Minibinder edits against a cyanobacterial glycosyltransferase

Target, a glycosyltransferase from Cyanophyceae (possibly a single domain of it): MTHFAILAPAAIGHLNPMSVLGRELQRRGHQVTFFGVPDVEVKLRNSGLDFWSIGETEFPLGSLEEYYKQLGQLNGIAGVKFTVNWLQTSTKMLFNQAPNALRLAGIEAILVDQVTLGGGTIAEFLNLPFITICNALLINREAGVPPYFTGWDY

Starting binder, 66 residues: GLRKRTLKLIFTGPEERVAKFRDDVLAVGKGYMEAQKPPDEPVETLRYYDGSDLVVIYSFMEEVPN

The two are predicted to dock like this:
């Protein structure tokens, strides 16, 4: 039995595949905990995974909806800049908060979505083995939503 | 033409620790691909050491219609 963490972006196209993999690991006798922002907790718990909240100050409940609302009002370069700033904040939050959370939870290995910036670096800092998960078929179908946050729900 | 759908699992860590869970993670990856469409068996595509850490990549490939 291994206690796995999942690190993945807060987007349905990444959350759904990662939760399926996590659920199957649970069925094989492993413990699986998703580490994420408040807005995704209900979805991950409904998928059957344990959940550990991080980034509550930077990404309080409701912040993901507000992000998509603001992004949908932007065009071109302004939209790109907004997305880059969001990613920078998210990555800083992970580096600042994930190591302590992972250590306190007793994590033994990390499932890292390939687009989770810094996930492998965090695992190496903690001296934990990790599995990078690269799923090559993602499709963006939602207007005003960046590709990073969309996927399998199409 | 056909397009390829892939799942790559890249295991990184000390070989002894990776070995504890590798087979279970591969089995889960296989089951995930079979739920979409039956895939071939995973293929080890790359293996090397980064210091004392083993890095190994397993790829599941599936052809999908255009």

The site has a strand side and a helix side. The binder's first strand, from T6 to T12, pairs through backbone hydrogen bonds with the target strand running from F130 to A136. The binder's first helix lies across target F4, A109, P129 and I131 and along the target helix from P17 to R28. All structures and binding effects described here are computed, and none has been measured.

Each mutant is made from the best design so far, called the baseline, and compared with it.

Mutant 1. With F11→H, the binder is expected to bind far less tightly. Binder F11 sits in the pairing strand and rests against target I131, whereas the mutant cannot be placed reliably on the target at all. Histidine keeps a ring but is smaller and more polar, so it probably makes a poor partner for this hydrophobic side chain. The edit is dropped.

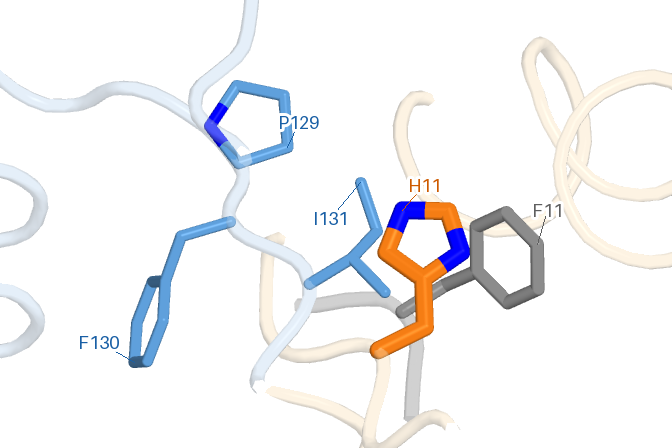
F11→H near target P129, F130 and I131, with the old side chain in gray, the new one in orange and target residues in blue. Only one of the repeated predictions is pictured each time, with dashes for its possible hydrogen bonds; some don't hold up in repeat predictions, and the text doesn't count them.

Mutant 2. Put simply, D24→W makes the modelled binder stick more tightly. In the binder helix, D24 forms a salt bridge with target R28 and both hydrogen-bonds to and lies against target H30. Tryptophan gives these up and only grazes H30. Elsewhere, binder V28 comes to rest on target R28, and binder D50 is no longer close to the like charge of target E124. These indirect changes may account for the gain, since the ring's own contacts do not. W24 enters the baseline.

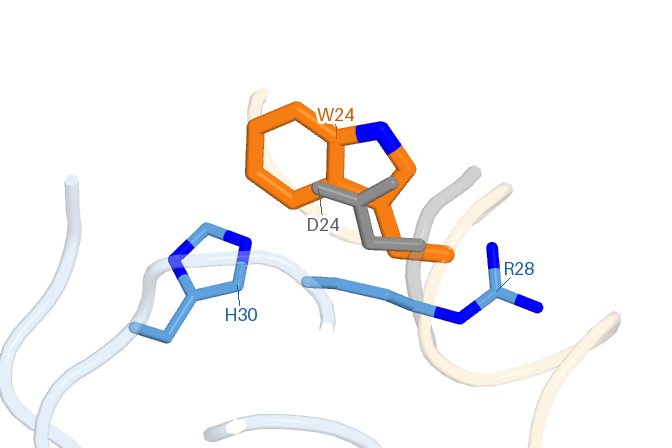
D24→W beside target R28 and H30.

Mutant 3. Against the baseline, G29→A is predicted to leave a poorer binder. This helix position makes only glancing contact with target L21, as either glycine or alanine, but the mutant loses the contact between binder V28 and target R28. Alanine usually suits a helix better than glycine, so the cost may come from a lack of room for the added methyl group. G29 stays.

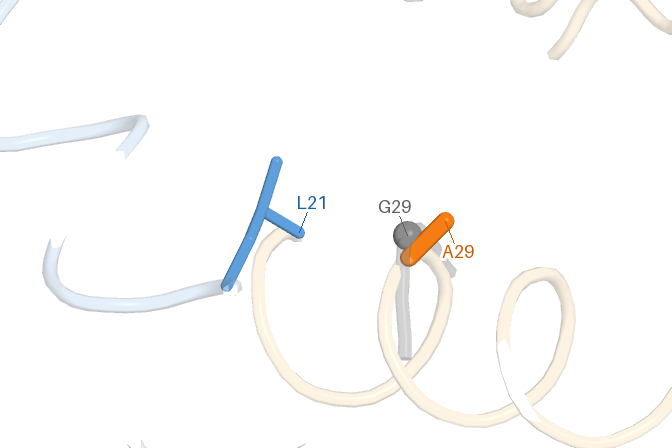
G29→A next to target L21.

Mutant 4. K8→W is computed to be very unfavorable for binding. Binder K8 hydrogen-bonds through its backbone to target C134 and also packs against that residue. With tryptophan, no dependable complex emerges. The backbone could in principle make the same bond, which suggests that the broad, rigid ring fits badly where a slender, flexible chain lay. The baseline is unchanged.

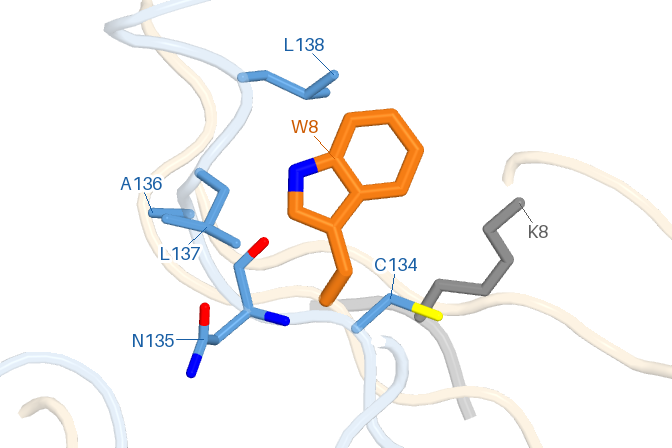
K8→W laid onto the earlier design's pose, beside target C134 to L138.

Mutant 5. With V18→I, the binder is expected to bind much more tightly. V18, in the binder helix, only just reaches target P129, while isoleucine, longer by one carbon, settles against it. Neighboring binder R17 gains a hydrogen bond to the backbone of target E108 and loses one to that of N127, and binder L9 loses contact with target I131. The likely benefit is that a small gap over the nonpolar proline ring is filled. I18 is carried forward alongside W24.

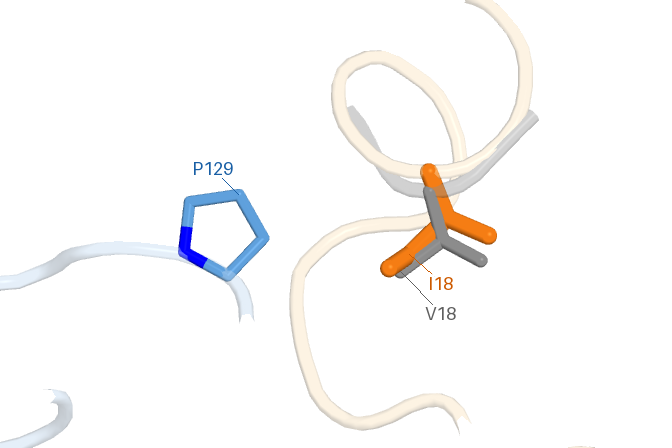
V18→I beside target P129.

Mutant 6. Together, R3→M, L7→V and F21→H make the modelled binder stick far less tightly. Binder position 3 has no lasting target contact before or after. In the strand, L7 lies against target N135, whereas valine only brushes C134 and N135. In the helix, F21 nestles among target F4, A109, P129 and I131, and histidine holds on to none of them. The binder shifts, with W24 moving from target H30 onto F4 and A109 and R17 regaining its bond to target N127. Binder T6 loses its backbone bond to target A136, and binder V25 leaves target F4. Putting a polar ring in a hydrophobic patch is a plausible cause, but the edits are not tested separately. None is kept.

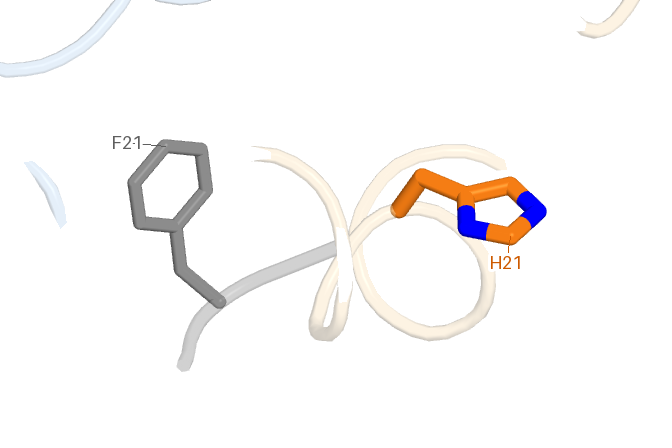
F21→H with the old binder laid onto the new pose, where no target residue is close enough to be drawn.

Mutant 7. G29→A, now on the baseline containing I18, is predicted to leave a much poorer binder. Both residues again just skim target L21, and the only contact change is that binder L9 returns to target I131. The contacts do not explain the loss. Still, the same result in two backgrounds suggests that this position needs glycine's small size or backbone freedom. G29 is retained.

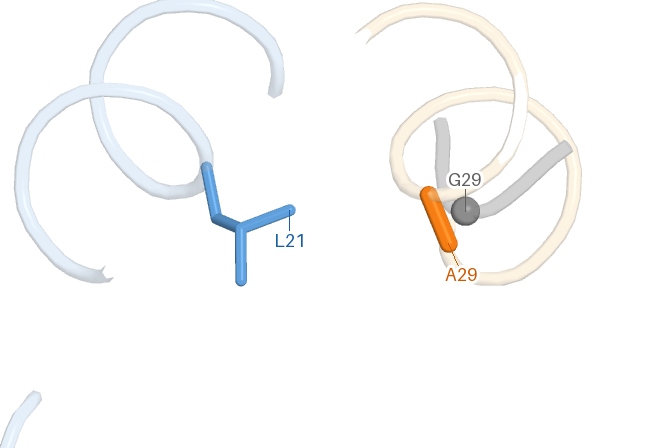
G29→A in the I18 background, next to target L21.

Mutant 8. V28→F is computed to be strongly unfavorable for binding. Binder V28 fits against L21, E24, L25 and R28 of the target helix. Phenylalanine keeps L21 and E24 and reaches V20, but leaves L25 and R28. Binder V25 also moves from target F4 to I131, and binder Y32 loses target L21. The ring appears too large for this spot between the helices and disturbs its neighbors' packing. The edit is discarded.

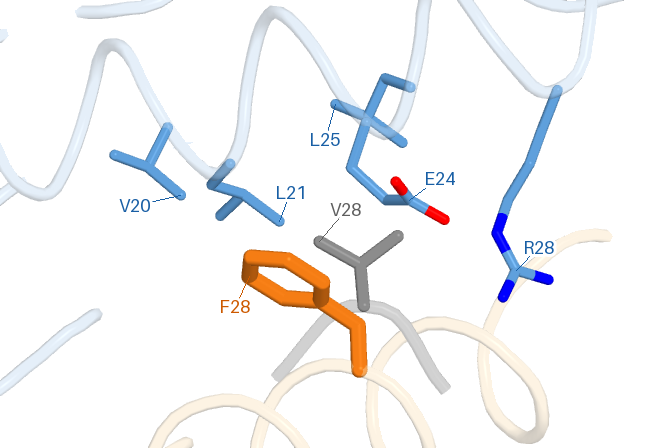
V28→F against target V20, L21, E24, L25 and R28.

Mutant 9. With T12→M, the binder is expected to bind much less tightly. Binder T12 closes the paired stretch, bonding backbone to backbone with target F130 and packing against it. The methionine mutant has no trustworthy position on the target. Threonine's short, β-branched side chain favors a strand, so replacing it may loosen this end of the pairing. T12 stays.

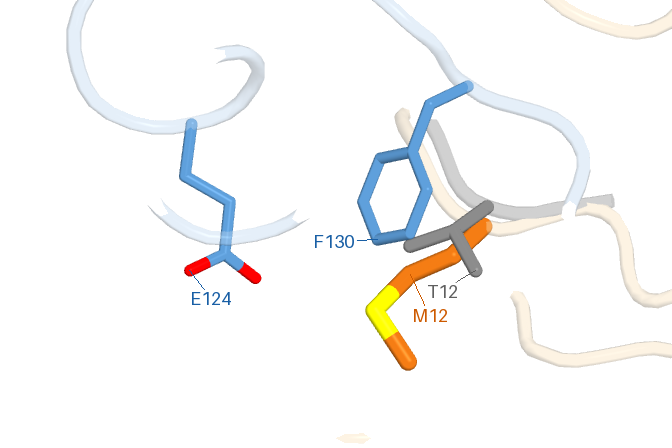
T12→M near target E124 and F130.

Mutant 10. In combination, L7→N, I10→V and W24→Y make the modelled binder stick less tightly. In the binder strand, N7 has only light contact with target I133, C134 and N135, where leucine packed on N135. V10 keeps the backbone bond to target T132 but no longer packs against it. In the helix, Y24 retains target H30, adds F4 and L25, and hydrogen-bonds to T2. Binder L9 trades target I133 for I131, binder K8 stops packing on target C134, and binder V28 loses target L25. Thinner packing along the strand may outweigh the tyrosine's new contacts, though no single edit can be blamed. All are set aside.

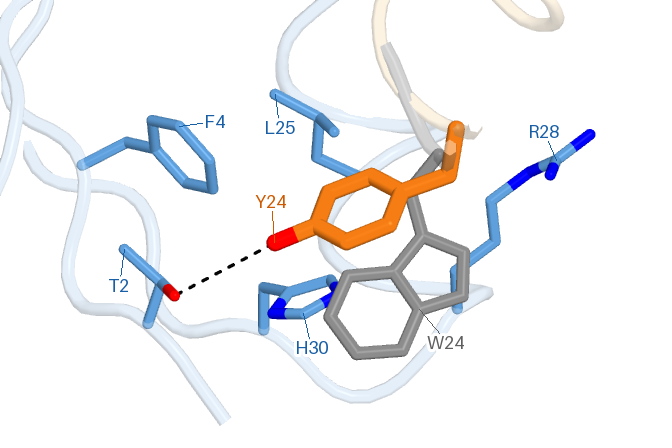
W24→Y among target T2, F4, L25, R28 and H30.

Mutant 11. Against the baseline, R17→H is predicted to leave a far poorer binder. From the binder helix, R17 lies over target P129 and donates a hydrogen bond to the backbone of target E108. Histidine keeps the proline contact but not the bond, probably because it lacks arginine's reach. Farther along the helix, V25 loses target F4 and V28 loses target R28. R17 is retained.

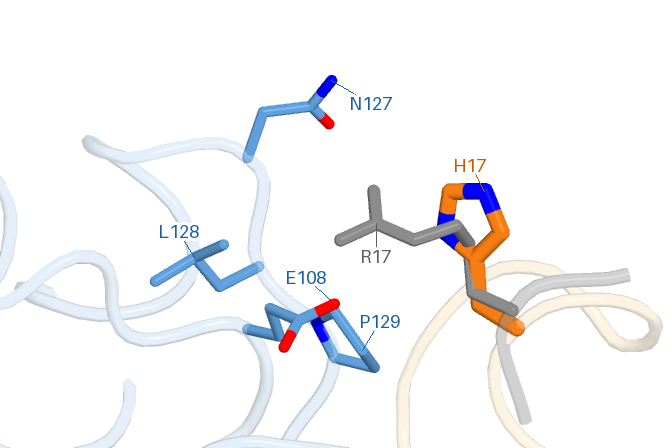
R17→H near target E108, N127, L128 and P129.

Mutant 12. V28→I is computed to be highly unfavorable for binding. Isoleucine touches the same target residues as valine: L21, E24, L25 and R28. Binder W24 comes away from target H30, and binder L9 gains target I131. These modest changes do not account for so large a loss. Taken with V28→F, the result suggests that there is little room for anything bigger than valine. V28 stays.

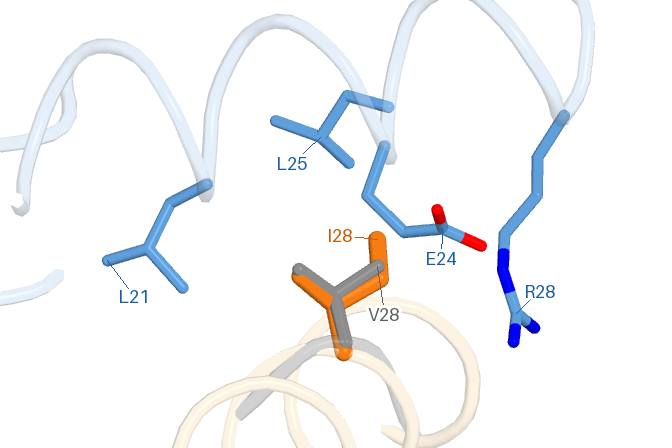
V28→I against target L21, E24, L25 and R28.

Mutant 13. With W24→D, A27→D and K37→A, the binder is expected to bind more tightly. Binder W24 rests on target H30, while the restored aspartate lies against both H30 and R28, hydrogen-bonding to the histidine and forming a salt bridge with the arginine. One helical turn away, binder A27 hardly reaches target R28, but D27 packs against it and also forms a salt bridge. Binder V28 gives up its contact with that arginine. Position 37, in a binder loop, has no lasting target contact either way.

Paired carboxylates plausibly suit the positively charged arginine, but the gain belongs to the whole set of edits. It does not show that aspartate alone beats tryptophan at position 24, where mutant 2 points the other way. The baseline now has I18, D24, D27 and A37.

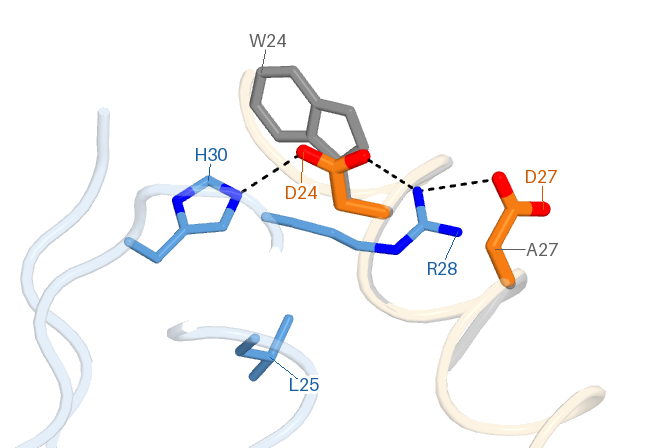
W24→D and A27→D near target L25, R28 and H30.

Mutant 14. K8→R leaves the modelled binder sticking about as well as before. Arginine preserves the backbone bond and packing with target C134 and adds a hydrogen bond to target Q114, while binder I10 stops packing on target T132. The changes may offset each other. Unlike tryptophan, another long, flexible, positive side chain seems acceptable here. The baseline keeps K8.

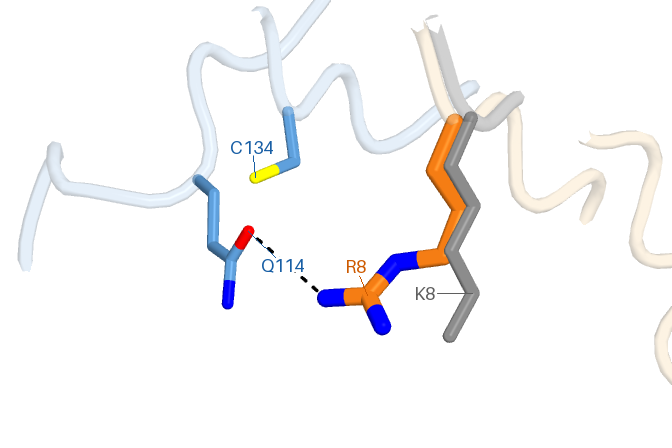
K8→R beside target Q114 and C134.

Mutant 15. Against the baseline, R5→F is predicted to leave binding essentially unchanged. Early in the binder strand, R5 lies against target L137 and L138. Phenylalanine keeps only L137, and a salt bridge appears between binder E62 and target R141. An aromatic ring seems to offer these leucines no clear advantage over arginine's long chain. The edit is not adopted.

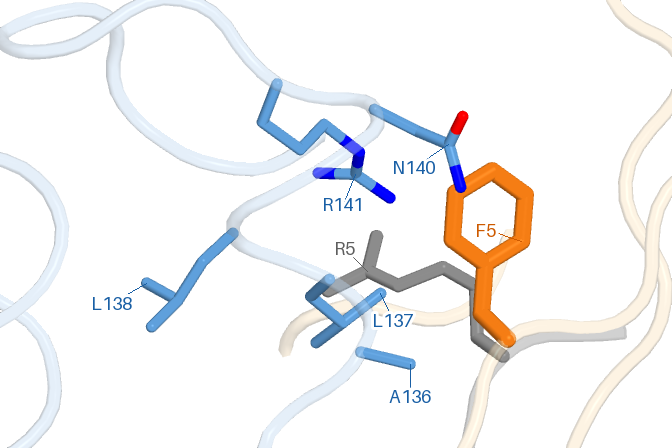
R5→F near target A136, L137, L138, N140 and R141.

Mutant 16. P65→D is computed to be neutral for binding. The position lies in the binder's C-terminal loop, and neither residue makes lasting contact with the target. The new charge presumably has little to interact with there. P65 stays.

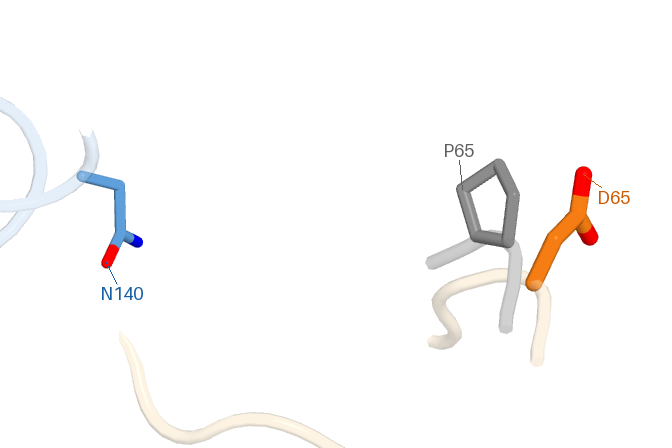
P65→D near target N140.

Mutant 17. With R5→V, the binder is expected to bind about as tightly as the baseline. The shorter valine only grazes target L137, where arginine packed on both L137 and L138. Together with R5→F, this suggests that side-chain contact at binder position 5 contributes little. R5 is retained.

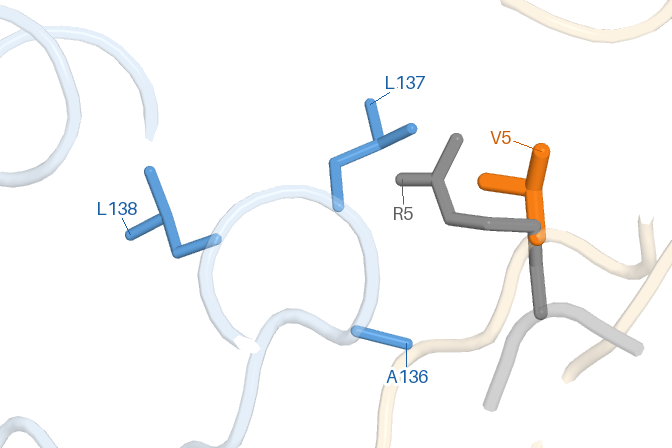
R5→V near target A136, L137 and L138.

The best design overall is mutant 13, which differs from the start by V18→I, A27→D and K37→A. It is predicted to bind far better than the starting binder, and its interface is modelled with confidence.

Final sequence: GLRKRTLKLIFTGPEERIAKFRDDVLDVGKGYMEAQAPPDEPVETLRYYDGSDLVVIYSFMEEVPN

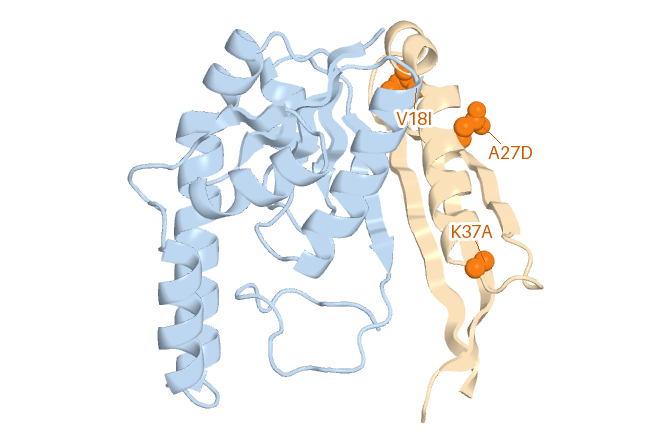
The whole final complex, with the target in pale blue, the binder in pale orange and the side chains that differ from the start as orange spheres.

For this target, the predictions favor a binder strand that pairs with target F130 to A136 through the backbone of T6, K8, I10 and T12. On that strand they favor a flexible lysine or arginine at 8, phenylalanine at 11 against target I131, and threonine at 12. L7, L9 and I10 supply further packing, although none is tested alone. Binder positions 5 and 65 tolerate the changes tried.

On the binder helix, the predictions favor arginine at 17 to reach the backbone of target E108, and isoleucine at 18 beside target P129. F21 and V25 cover the hydrophobic patch around target F4, and Y32 lies on target P17, V20 and L21. Aspartates at 24 and 27 face the area of target R28 and H30, and are supported as a set with A37. Against the target helix, the favored residues are small: valine at 28 and glycine at 29.

The predictions argue against histidine at binder positions 11 and 17, and probably at 21. They also argue against tryptophan at 8, methionine at 12, and added bulk at 28 or 29.